Learning an antibody interface one mutation at a time: molybdopterin synthase sulfur carrier subunit

The target is the molybdopterin synthase sulfur carrier subunit from Bacillales, and the binder is an antibody Fv with a heavy chain (H:) and a light chain (L:), each numbered sequentially from its first residue.

Target sequence: MIKVLFFAHLKDAVGNEKVSVEETGWTVAELKNKMATDYGLEELNTVMTAVNEEFADDETVLSDGDTVAFIPPVSGG

Starting binder sequence: VH: QVQLVQSGAEVAKPGTSVKLSCKASGYIDDDNKDQWVKQRPGQGLEWIGTIHSDIDFVGYAQKFQGKATLTADKSSKTVYMHLSSLASEDSAVYYCARHVTYGGFFEDYWGQGTSVTVSS VL: DIVMTQSHLSMSTSLGDPVSITCKASQDIRRQLAWYQQKPGQSPRRLIYSGFRRDIGVPDRFTGSGAGTDFTFTISSVQAEDLAVYYCQQHTRTSRTFGGGTKLEIK

Modelled complex:
């Protein structure tokens, strides 16, 4: 099971600050595609992704127990 | 029909600097992640660094910290690599590459390479 | 940085035969490994990422396997156009490191 954390405006778009995903072995890119499809999120291709509190790019492979955070860029306005 | 077009060959004197560019044309949207790779004549590939311009993040190989600096101009879809304090070992071909996502999968794009020659 | 080792500098094979190229990581990188092809006089091309996933447009004769520290790249039936140097690359988080390369020669 993967825990997904949403920050800033993504929380409002999803309606929750976190969700659980049962699939493991996906890449971050695959997870982003699933979350975008399930919640209608178009900004996920430009967010910073952290896996277990460390930056991870889209080829990163996820394992059971990982926590993934999607962190939008800080807006100046 | 995505293309990565790199700037032209450079000849430079030791101790000077050069700035190389990599511009995407005809690609789909907002993928500003560029990997930079060095290849000396007759030798293998070395990863220099990767820039994620949309999140202002750059990662460098330890060997290239202080040597290479990656920056981006988002409006022109261009990434730059600055090489400082040039020495003979900096003579190489430098490639840029992007891995563009489509629905959880990737397409691989490479520039044609830029030759840098450091000579006195 | 994580050191990637390809123990064979070159390998020779015949058209239509399978061939496997190995790569060893200095530490556990899970499945965070890519395989690149560079044909003579050309830019590199990524074939495999995340251990076994093919980039779009890569033929299915190219496969990757392994996890942890030991990885294998396989061409199931070698074609003439497969003459190239093959590199592994670890891609953990923010770091990437190439192996030294293995040149595939076709008899």
């Amino acid at each position: 099971m993967i825990k997904v954390l949403f920050f800033a405006h993504l929380k409002d778009a999803v309606g929750n600050e976190k969700v659980s995903v049962e699939e493991t072995g996906w890449t971050v890119a695959e997870l982003k595609n699933k979350m975008a499809t399930d919640y209608g999120l178009e900004e996920l291709n430009t967010v910073m992704t952290a896996v277990n509190e460390e930056f991870a790019d889209d080829e990163t492979v996820l394992s059971d127990g990982d926590t993934v955070a999607f962190i939008p860029p800080v807006s100046g306005g | 029909q995505v293309q990565l077009v790199q700037s032209g060959a450079e000849v430079a004197k030791p101790g000077t600097s050069v700035k190389l560019s990599c511009k995407a044309s005809g690609y789909i949207d907002d993928d500003n992640k560029d990997q930079w790779v060095k290849q000396r004549p007759g030798q293998g590939l070395e990863w220099i660094g990767t820039i994620h311009s949309d999140i202002d993040f750059v990662g460098y190989a330890q060997k290239f910290q202080g040597k290479a600096t990656l920056t981006a101009d988002k409006s022109s879809k261009t990434v730059y690599m600055h090489l400082s304090s040039l020495a003979s070992e900096d003579s190489a071909v430098y490639y840029c590459a992007r891995h563009v996502t489509y629905g959880g999968f990737f397409e691989d794009y490479w520039g044609q390479g830029t030759s840098v020659t450091v000579s006195s | 940085d994580i050191v990637m080792t390809q123990s064979h500098l070159s390998m020779s094979t015949s058209l239509g035969d399978p061939v496997s190229i190995t790569c060893k990581a200095s530490q556990d990188i899970r499945r965070q490994l890519a395989w690149y092809q560079q044909k003579p006089g050309q830019s590199p091309r990524r074939l495999i990422y995340s251990g076994f996933r093919r980039d779009i447009g890569v033929p299915d004769r190219f496969t990757g396997s392994g996890a942890g520290t030991d990885f294998t790249f396989t061409i199931s039936s070698v074609q003439a156009e497969d003459l190239a140097v093959y590199y592994c690359q670890q891609h953990t988080r923010t770091s990437r490191t190439f192996g030294g390369g293995t040149k595939l020669e076709i008899k």

All structures here are computed models, and whether each change helps or hurts binding is likewise a computed prediction that no measurement has confirmed.

Would the mutant with R to Q at position L:96 be preferred over the starting design for engaging the target?

Result: No, the starting design is predicted to bind better. L:R96 sits in the third light-chain loop, where its positive charge forms salt bridges with D57 and E59, two acidic residues in a target loop. Q is polar but uncharged, and in the model it only grazes D57. H:K33 picks up a salt bridge with D57, but this does not appear to make up the difference. The likely reason is the lost positive charge facing an acidic patch. L:R96 stays.

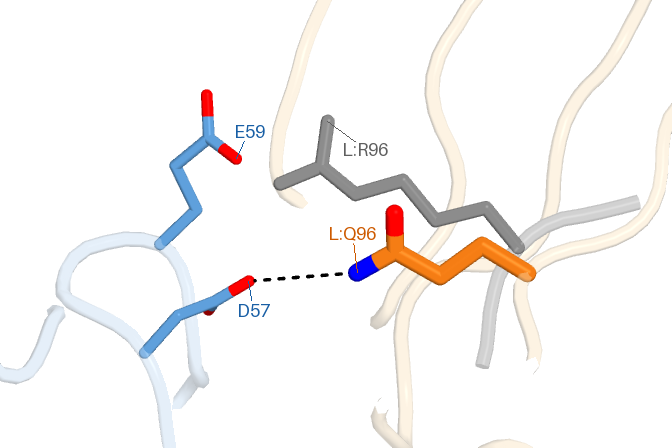
R to Q at position L:96, with the old side chain in gray, the new one in orange, and target residues D57 and E59 in blue. Only one of the repeated predictions is pictured each time, with dashes for its possible hydrogen bonds; the text counts only contacts that most of the models share.

Identify the impact of I to F at position H:55 on the binding strength of this binder.

Result: Predicted binding strength increases. This residue is in the second heavy-chain loop. As I, it packs against M48 and F55 of the target. As F, it keeps both and also reaches T46 and V47, covering more of a largely nonpolar surface. L:R30 also gains a hydrogen bond to the backbone of V61. A larger aromatic side chain probably suits this patch because it can cover more of it. The mutation is carried forward, so the best design so far now has H:F55.

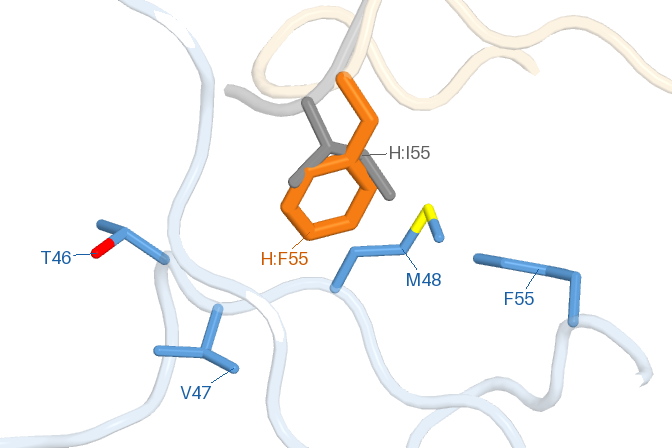
I to F at position H:55, shown with target residues T46, V47, M48 and F55.

Say what Q to F at position L:32 together with H to Y at position L:91 does to the interaction with the target.

Result: It loosens the interaction, and the predicted loss is large. In the best design so far, L:Q32 packs on T60 and V61 and hydrogen-bonds to the backbone of V61, while L:H91 packs on E59. For the double mutant, the modelling does not settle on a reliable placement, so there are no new contacts to interpret. One plausible factor is that F has no polar side-chain group to replace the hydrogen bond made by Q. Still, the two mutations came together, and the loss cannot be assigned to either. Neither is kept.

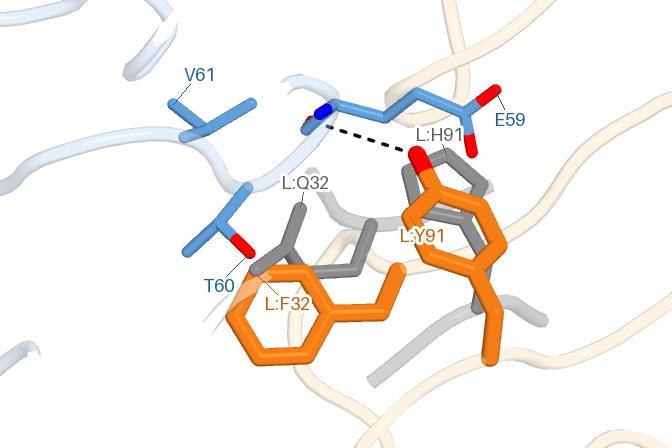
Q to F at position L:32 and H to Y at position L:91, shown with target residues E59, T60 and V61.

What happens to binding if we go with Q to N at position L:32?

Result: It improves, according to the prediction. N carries the same amide group as Q on a shorter side chain. It keeps the hydrogen bond to the backbone of V61 and still packs on V61, though the packing on T60 is gone. The contact list is therefore no longer than before, and it does not fully explain the gain. A reasonable inference is that a compact polar side chain is enough here, provided it can still make that hydrogen bond. The best design so far now carries L:N32 as well as H:F55.

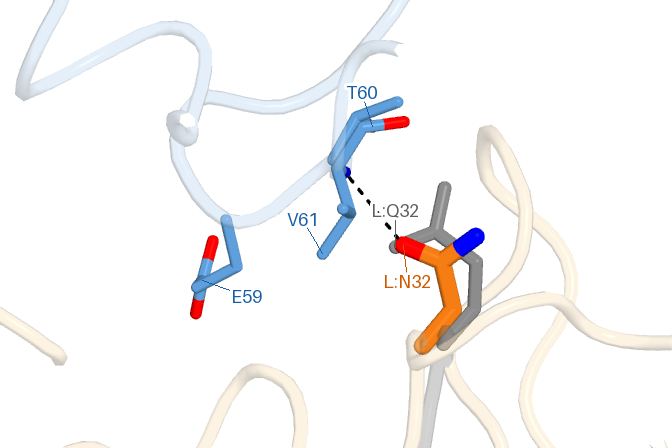
Q to N at position L:32, shown with target residues E59, T60 and V61.

Rate D to S at position H:30 together with F to V at position H:106 as positive, negative, or null for affinity.

Result: Positive, most likely. H:30, in the first heavy-chain loop, makes only slight contact with T46 as either D or S. H:106 is in the third heavy-chain loop. There F packs on A29, D58 and E59, while the smaller V keeps D58 and E59 but gives up A29. Around them, H:T101 gains a hydrogen bond to D58 and L:R93 packs on E54, while L:R46 loses both its packing and its salt bridge with E59. The smaller side chain at H:106 may let the neighboring loop residues settle differently, but the pair was tested together, so the credit cannot be divided. Both mutations join the best design so far.

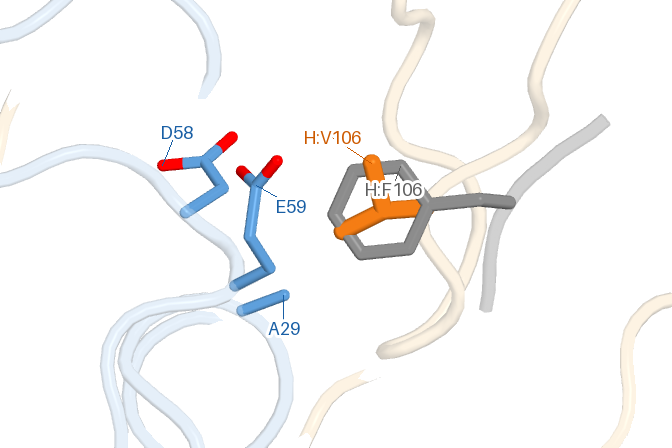
F to V at position H:106, shown with target residues A29, D58 and E59.

Would it be possible to tell how binding shifts, if at all, with the G to T mutant at position H:104?

Result: It shifts downward, by prediction. H:G104, in the third heavy-chain loop, lies close to T27, A29, E30 and N33 but barely contacts them. T packs on E30 and N33, which looks like a gain. Elsewhere, however, H:K33 exchanges its salt bridge with E59 for one with D58 and stops packing on D57, and L:R30 loses its hydrogen bond to the backbone of V61. Adding a side chain at this close-fitting spot probably costs more than its new contacts return. G stays.

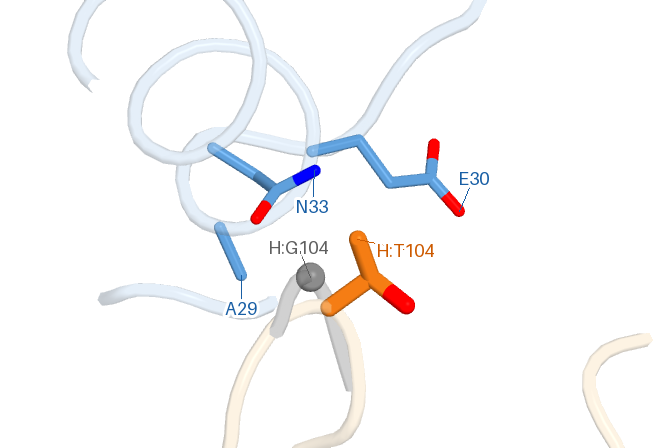
G to T at position H:104, shown with target residues A29, E30 and N33.

Would the D to P mutant at position H:31 be preferred over the best design so far for engaging the target?

Result: No; neither is predicted to bind better. H:D31, in the first heavy-chain loop, is a negative residue near the target's negative D58. P removes that unfavorable pairing and packs on N45 and T46. Both changes look helpful, yet the prediction barely moves, and the contacts do not explain why. The best design so far keeps D.

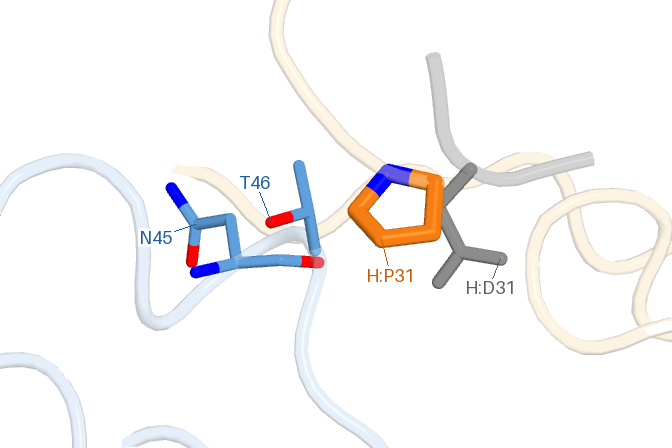
D to P at position H:31, shown with target residues N45 and T46.

Identify the impact of G to L at position H:104 on the binding strength of this binder.

Result: Predicted binding strength decreases, and by a large margin. L packs on E30 and N33, where G made only glancing contact, and the hydrogen bond from L:R30 to the backbone of V61 disappears. L is bulky and nonpolar, while E30 is charged and N33 is polar, so the added contact is probably a poor match as well as a tight one. G is retained.

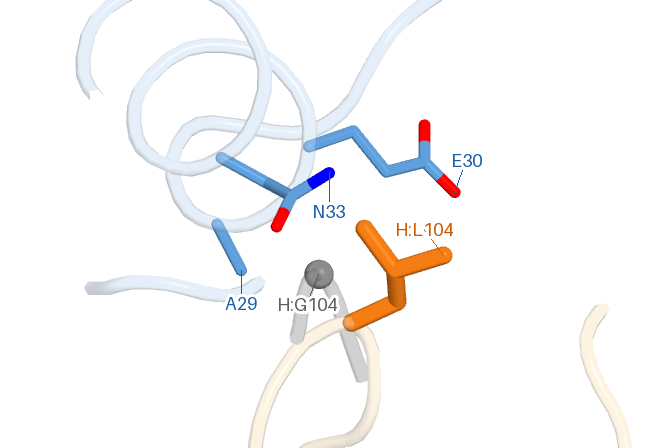
G to L at position H:104, shown with target residues A29, E30 and N33.

Say what F to Y at position L:52 does to the interaction with the target.

Result: Nothing notable; the interaction is predicted to hold. L:52 belongs to the second light-chain loop, but neither F nor Y makes a steady contact with the target. The mutation adds a hydroxyl group to an aromatic ring that is not engaged at the interface, which fits the lack of change. F stays.

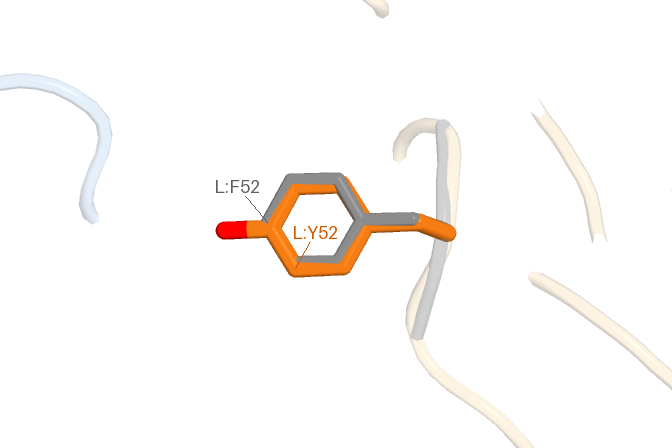
F to Y at position L:52, where no target residue is close enough to be drawn.

What happens to binding if we go with G to I at position H:104 together with V to N at position H:106?

Result: Binding is predicted to get weaker. I at 104 packs on E30 and N33. At 106, V had packed on D58 and E59, whereas N only brushes E59. L:R46 regains a salt bridge with E59, but H:H99 loses its hydrogen bond to E59 and L:Y49 no longer packs there. Both the added bulk at 104 and the lost packing at 106 could contribute, and this mutant cannot separate them. Neither mutation is kept.

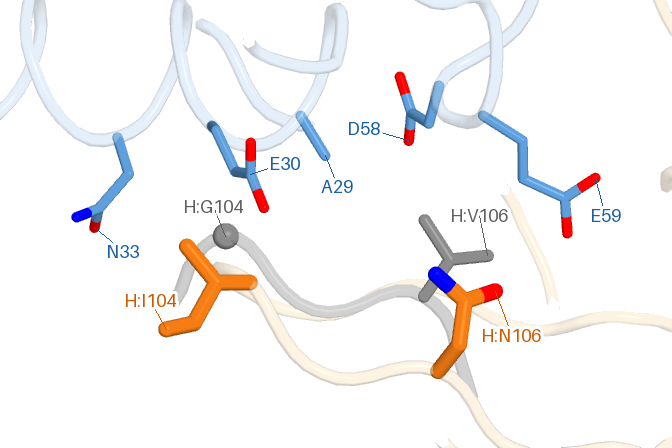
G to I at position H:104 and V to N at position H:106, shown with target residues A29, E30, N33, D58 and E59.

Rate G to W at position H:104 as positive, negative, or null for affinity.

Result: Negative, most likely. W is the largest natural side chain, and it packs on E30 and N33 in place of the light touch made by G. No other contact is listed as lost, so the visible changes alone would not predict a decline. The cost of fitting a large side chain into a close space is a plausible explanation. G remains.

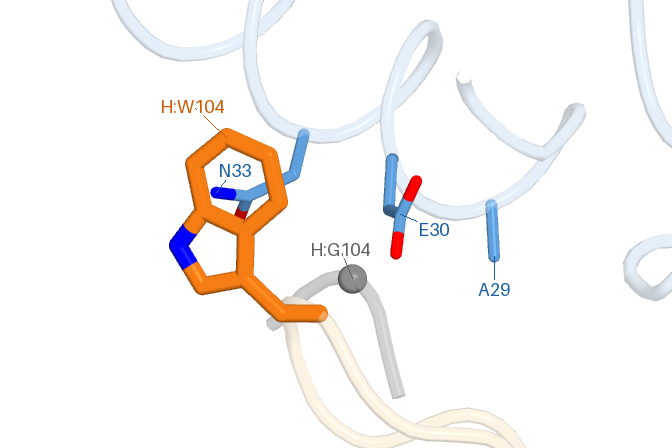
G to W at position H:104, shown with target residues A29, E30 and N33.

Would it be possible to tell how binding shifts, if at all, with the D to K mutant at position H:29?

Result: It isn't predicted to shift. This mutation reverses a charge in the first heavy-chain loop, but neither D nor K holds a steady contact with the target. A positive charge can help near acidic residues, yet here it seems to sit too far from a partner to matter. D stays.

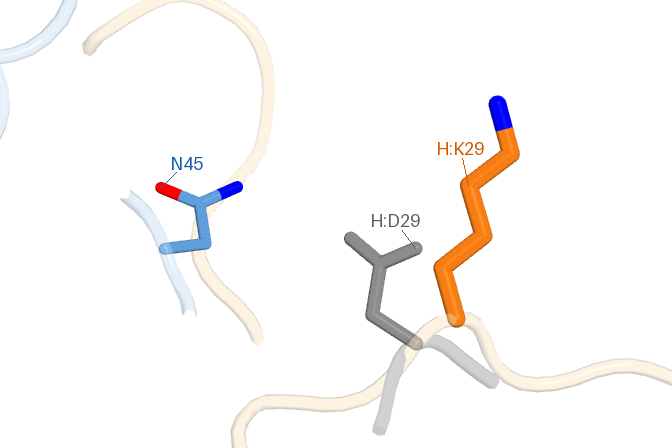
D to K at position H:29, shown with target residue N45.

Would the T to A mutant at position L:92 be preferred over the best design so far for engaging the target?

Result: No; neither is predicted to bind better. L:92 is in the third light-chain loop and makes no steady target contact as T or A. Some neighboring contacts do vanish from the model: L:R93 loses its packing and salt bridge with E54, and L:R30 loses its hydrogen bond to the backbone of V61. Those losses would suggest weaker binding, so the contacts do not account for the flat result. T is kept.

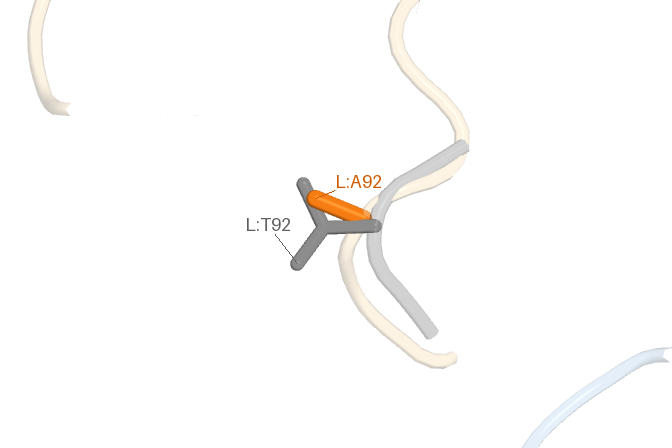
T to A at position L:92, where no target residue is close enough to be drawn.

Identify the impact of H to L at position H:52 on the binding strength of this binder.

Result: Predicted binding strength decreases. H:H52, in the second heavy-chain loop, packs on F55 and hydrogen-bonds to D57. L keeps neither contact and has no steady one of its own. Its side chain cannot form hydrogen bonds, so it is probably a poor replacement beside an acidic residue. H stays.

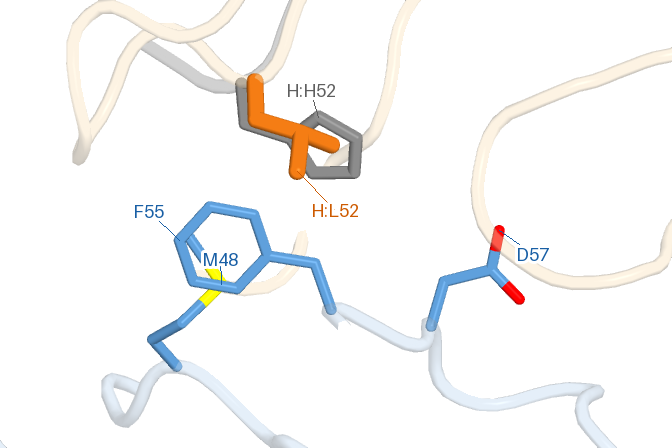
H to L at position H:52, shown with target residues M48, F55 and D57.

Say what G to V at position H:104 does to the interaction with the target.

Result: It loosens the interaction, by prediction. V packs on E30 and N33, and the hydrogen bond from L:R30 to the backbone of V61 is lost. Even a modest branched side chain appears to cost more here than its contacts are worth. G stays.

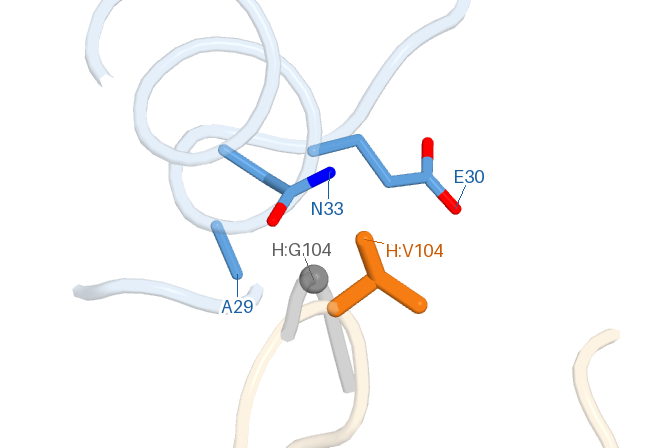
G to V at position H:104, shown with target residues A29, E30 and N33.

What happens to binding if we go with T to I at position L:94?

Result: Nothing really; it's predicted to stay roughly unchanged. L:94, in the third light-chain loop, packs on F55 as either T or I. I is larger and more nonpolar, but the contact stays the same, which fits the flat prediction. T is kept.

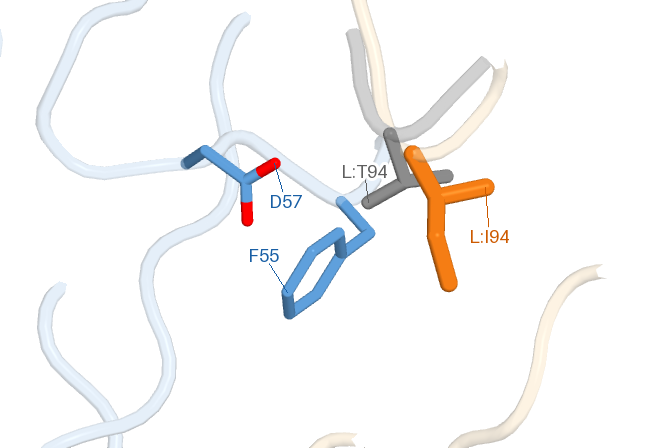
T to I at position L:94, shown with target residues F55 and D57.

The overall best is the design with H:S30, H:F55, H:V106 and L:N32, and it is predicted to bind far better than the starting design. Confidence in its modelled interface is moderate.

Final binder sequence: VH: QVQLVQSGAEVAKPGTSVKLSCKASGYIDSDNKDQWVKQRPGQGLEWIGTIHSDFDFVGYAQKFQGKATLTADKSSKTVYMHLSSLASEDSAVYYCARHVTYGGFVEDYWGQGTSVTVSS VL: DIVMTQSHLSMSTSLGDPVSITCKASQDIRRNLAWYQQKPGQSPRRLIYSGFRRDIGVPDRFTGSGAGTDFTFTISSVQAEDLAVYYCQQHTRTSRTFGGGTKLEIK

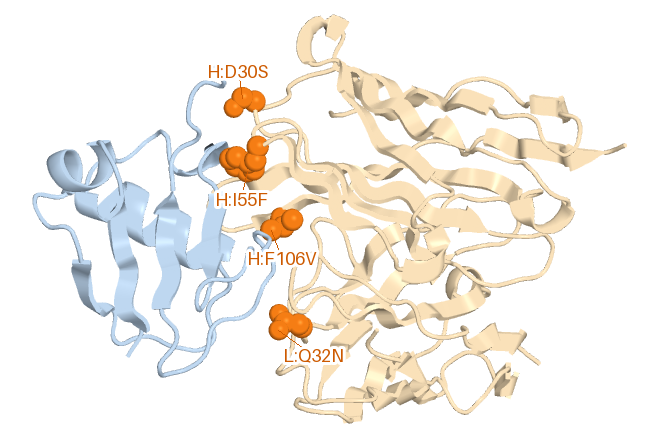
The whole final complex, with the target in pale blue, the binder in pale orange, and the side chains that differ from the start as orange spheres.

What does this target want from a binder? First, the predictions favor positive charge facing its acidic loop. L:R96 meets D57 and E59, and replacing it with neutral Q is predicted to hurt. H:K33 meets the same pair, while L:R53, L:R93 and L:R30 pair with E30, E54 and D66. Those four were never mutated, so their value is inferred from contacts alone.

Second, they favor an aromatic side chain at H:55, where F covers T46, V47, M48 and F55 more fully than I. Nearby, H:52 does better with H, which can both pack on F55 and hydrogen-bond to D57, than with L. At L:32, a short polar side chain such as N, bonded to the backbone of V61, is favored over Q. F fared badly there, but only alongside a second mutation.

Third, they favor leaving H:104 as G. T, L, W and V all look worse on their own, as does I when paired with N at 106, even though each packs on E30 and N33. More contact is not always better binding. At H:106, V belongs to an improved pair and N to a weakened one, so a small nonpolar residue is a reasonable but unproven choice.

Finally, H:29, H:31, L:52, L:92 and L:94 tolerated the mutations tried, with little predicted effect. The predictions favor spending effort elsewhere, and avoiding lost positive charge at L:96 or added bulk at H:104.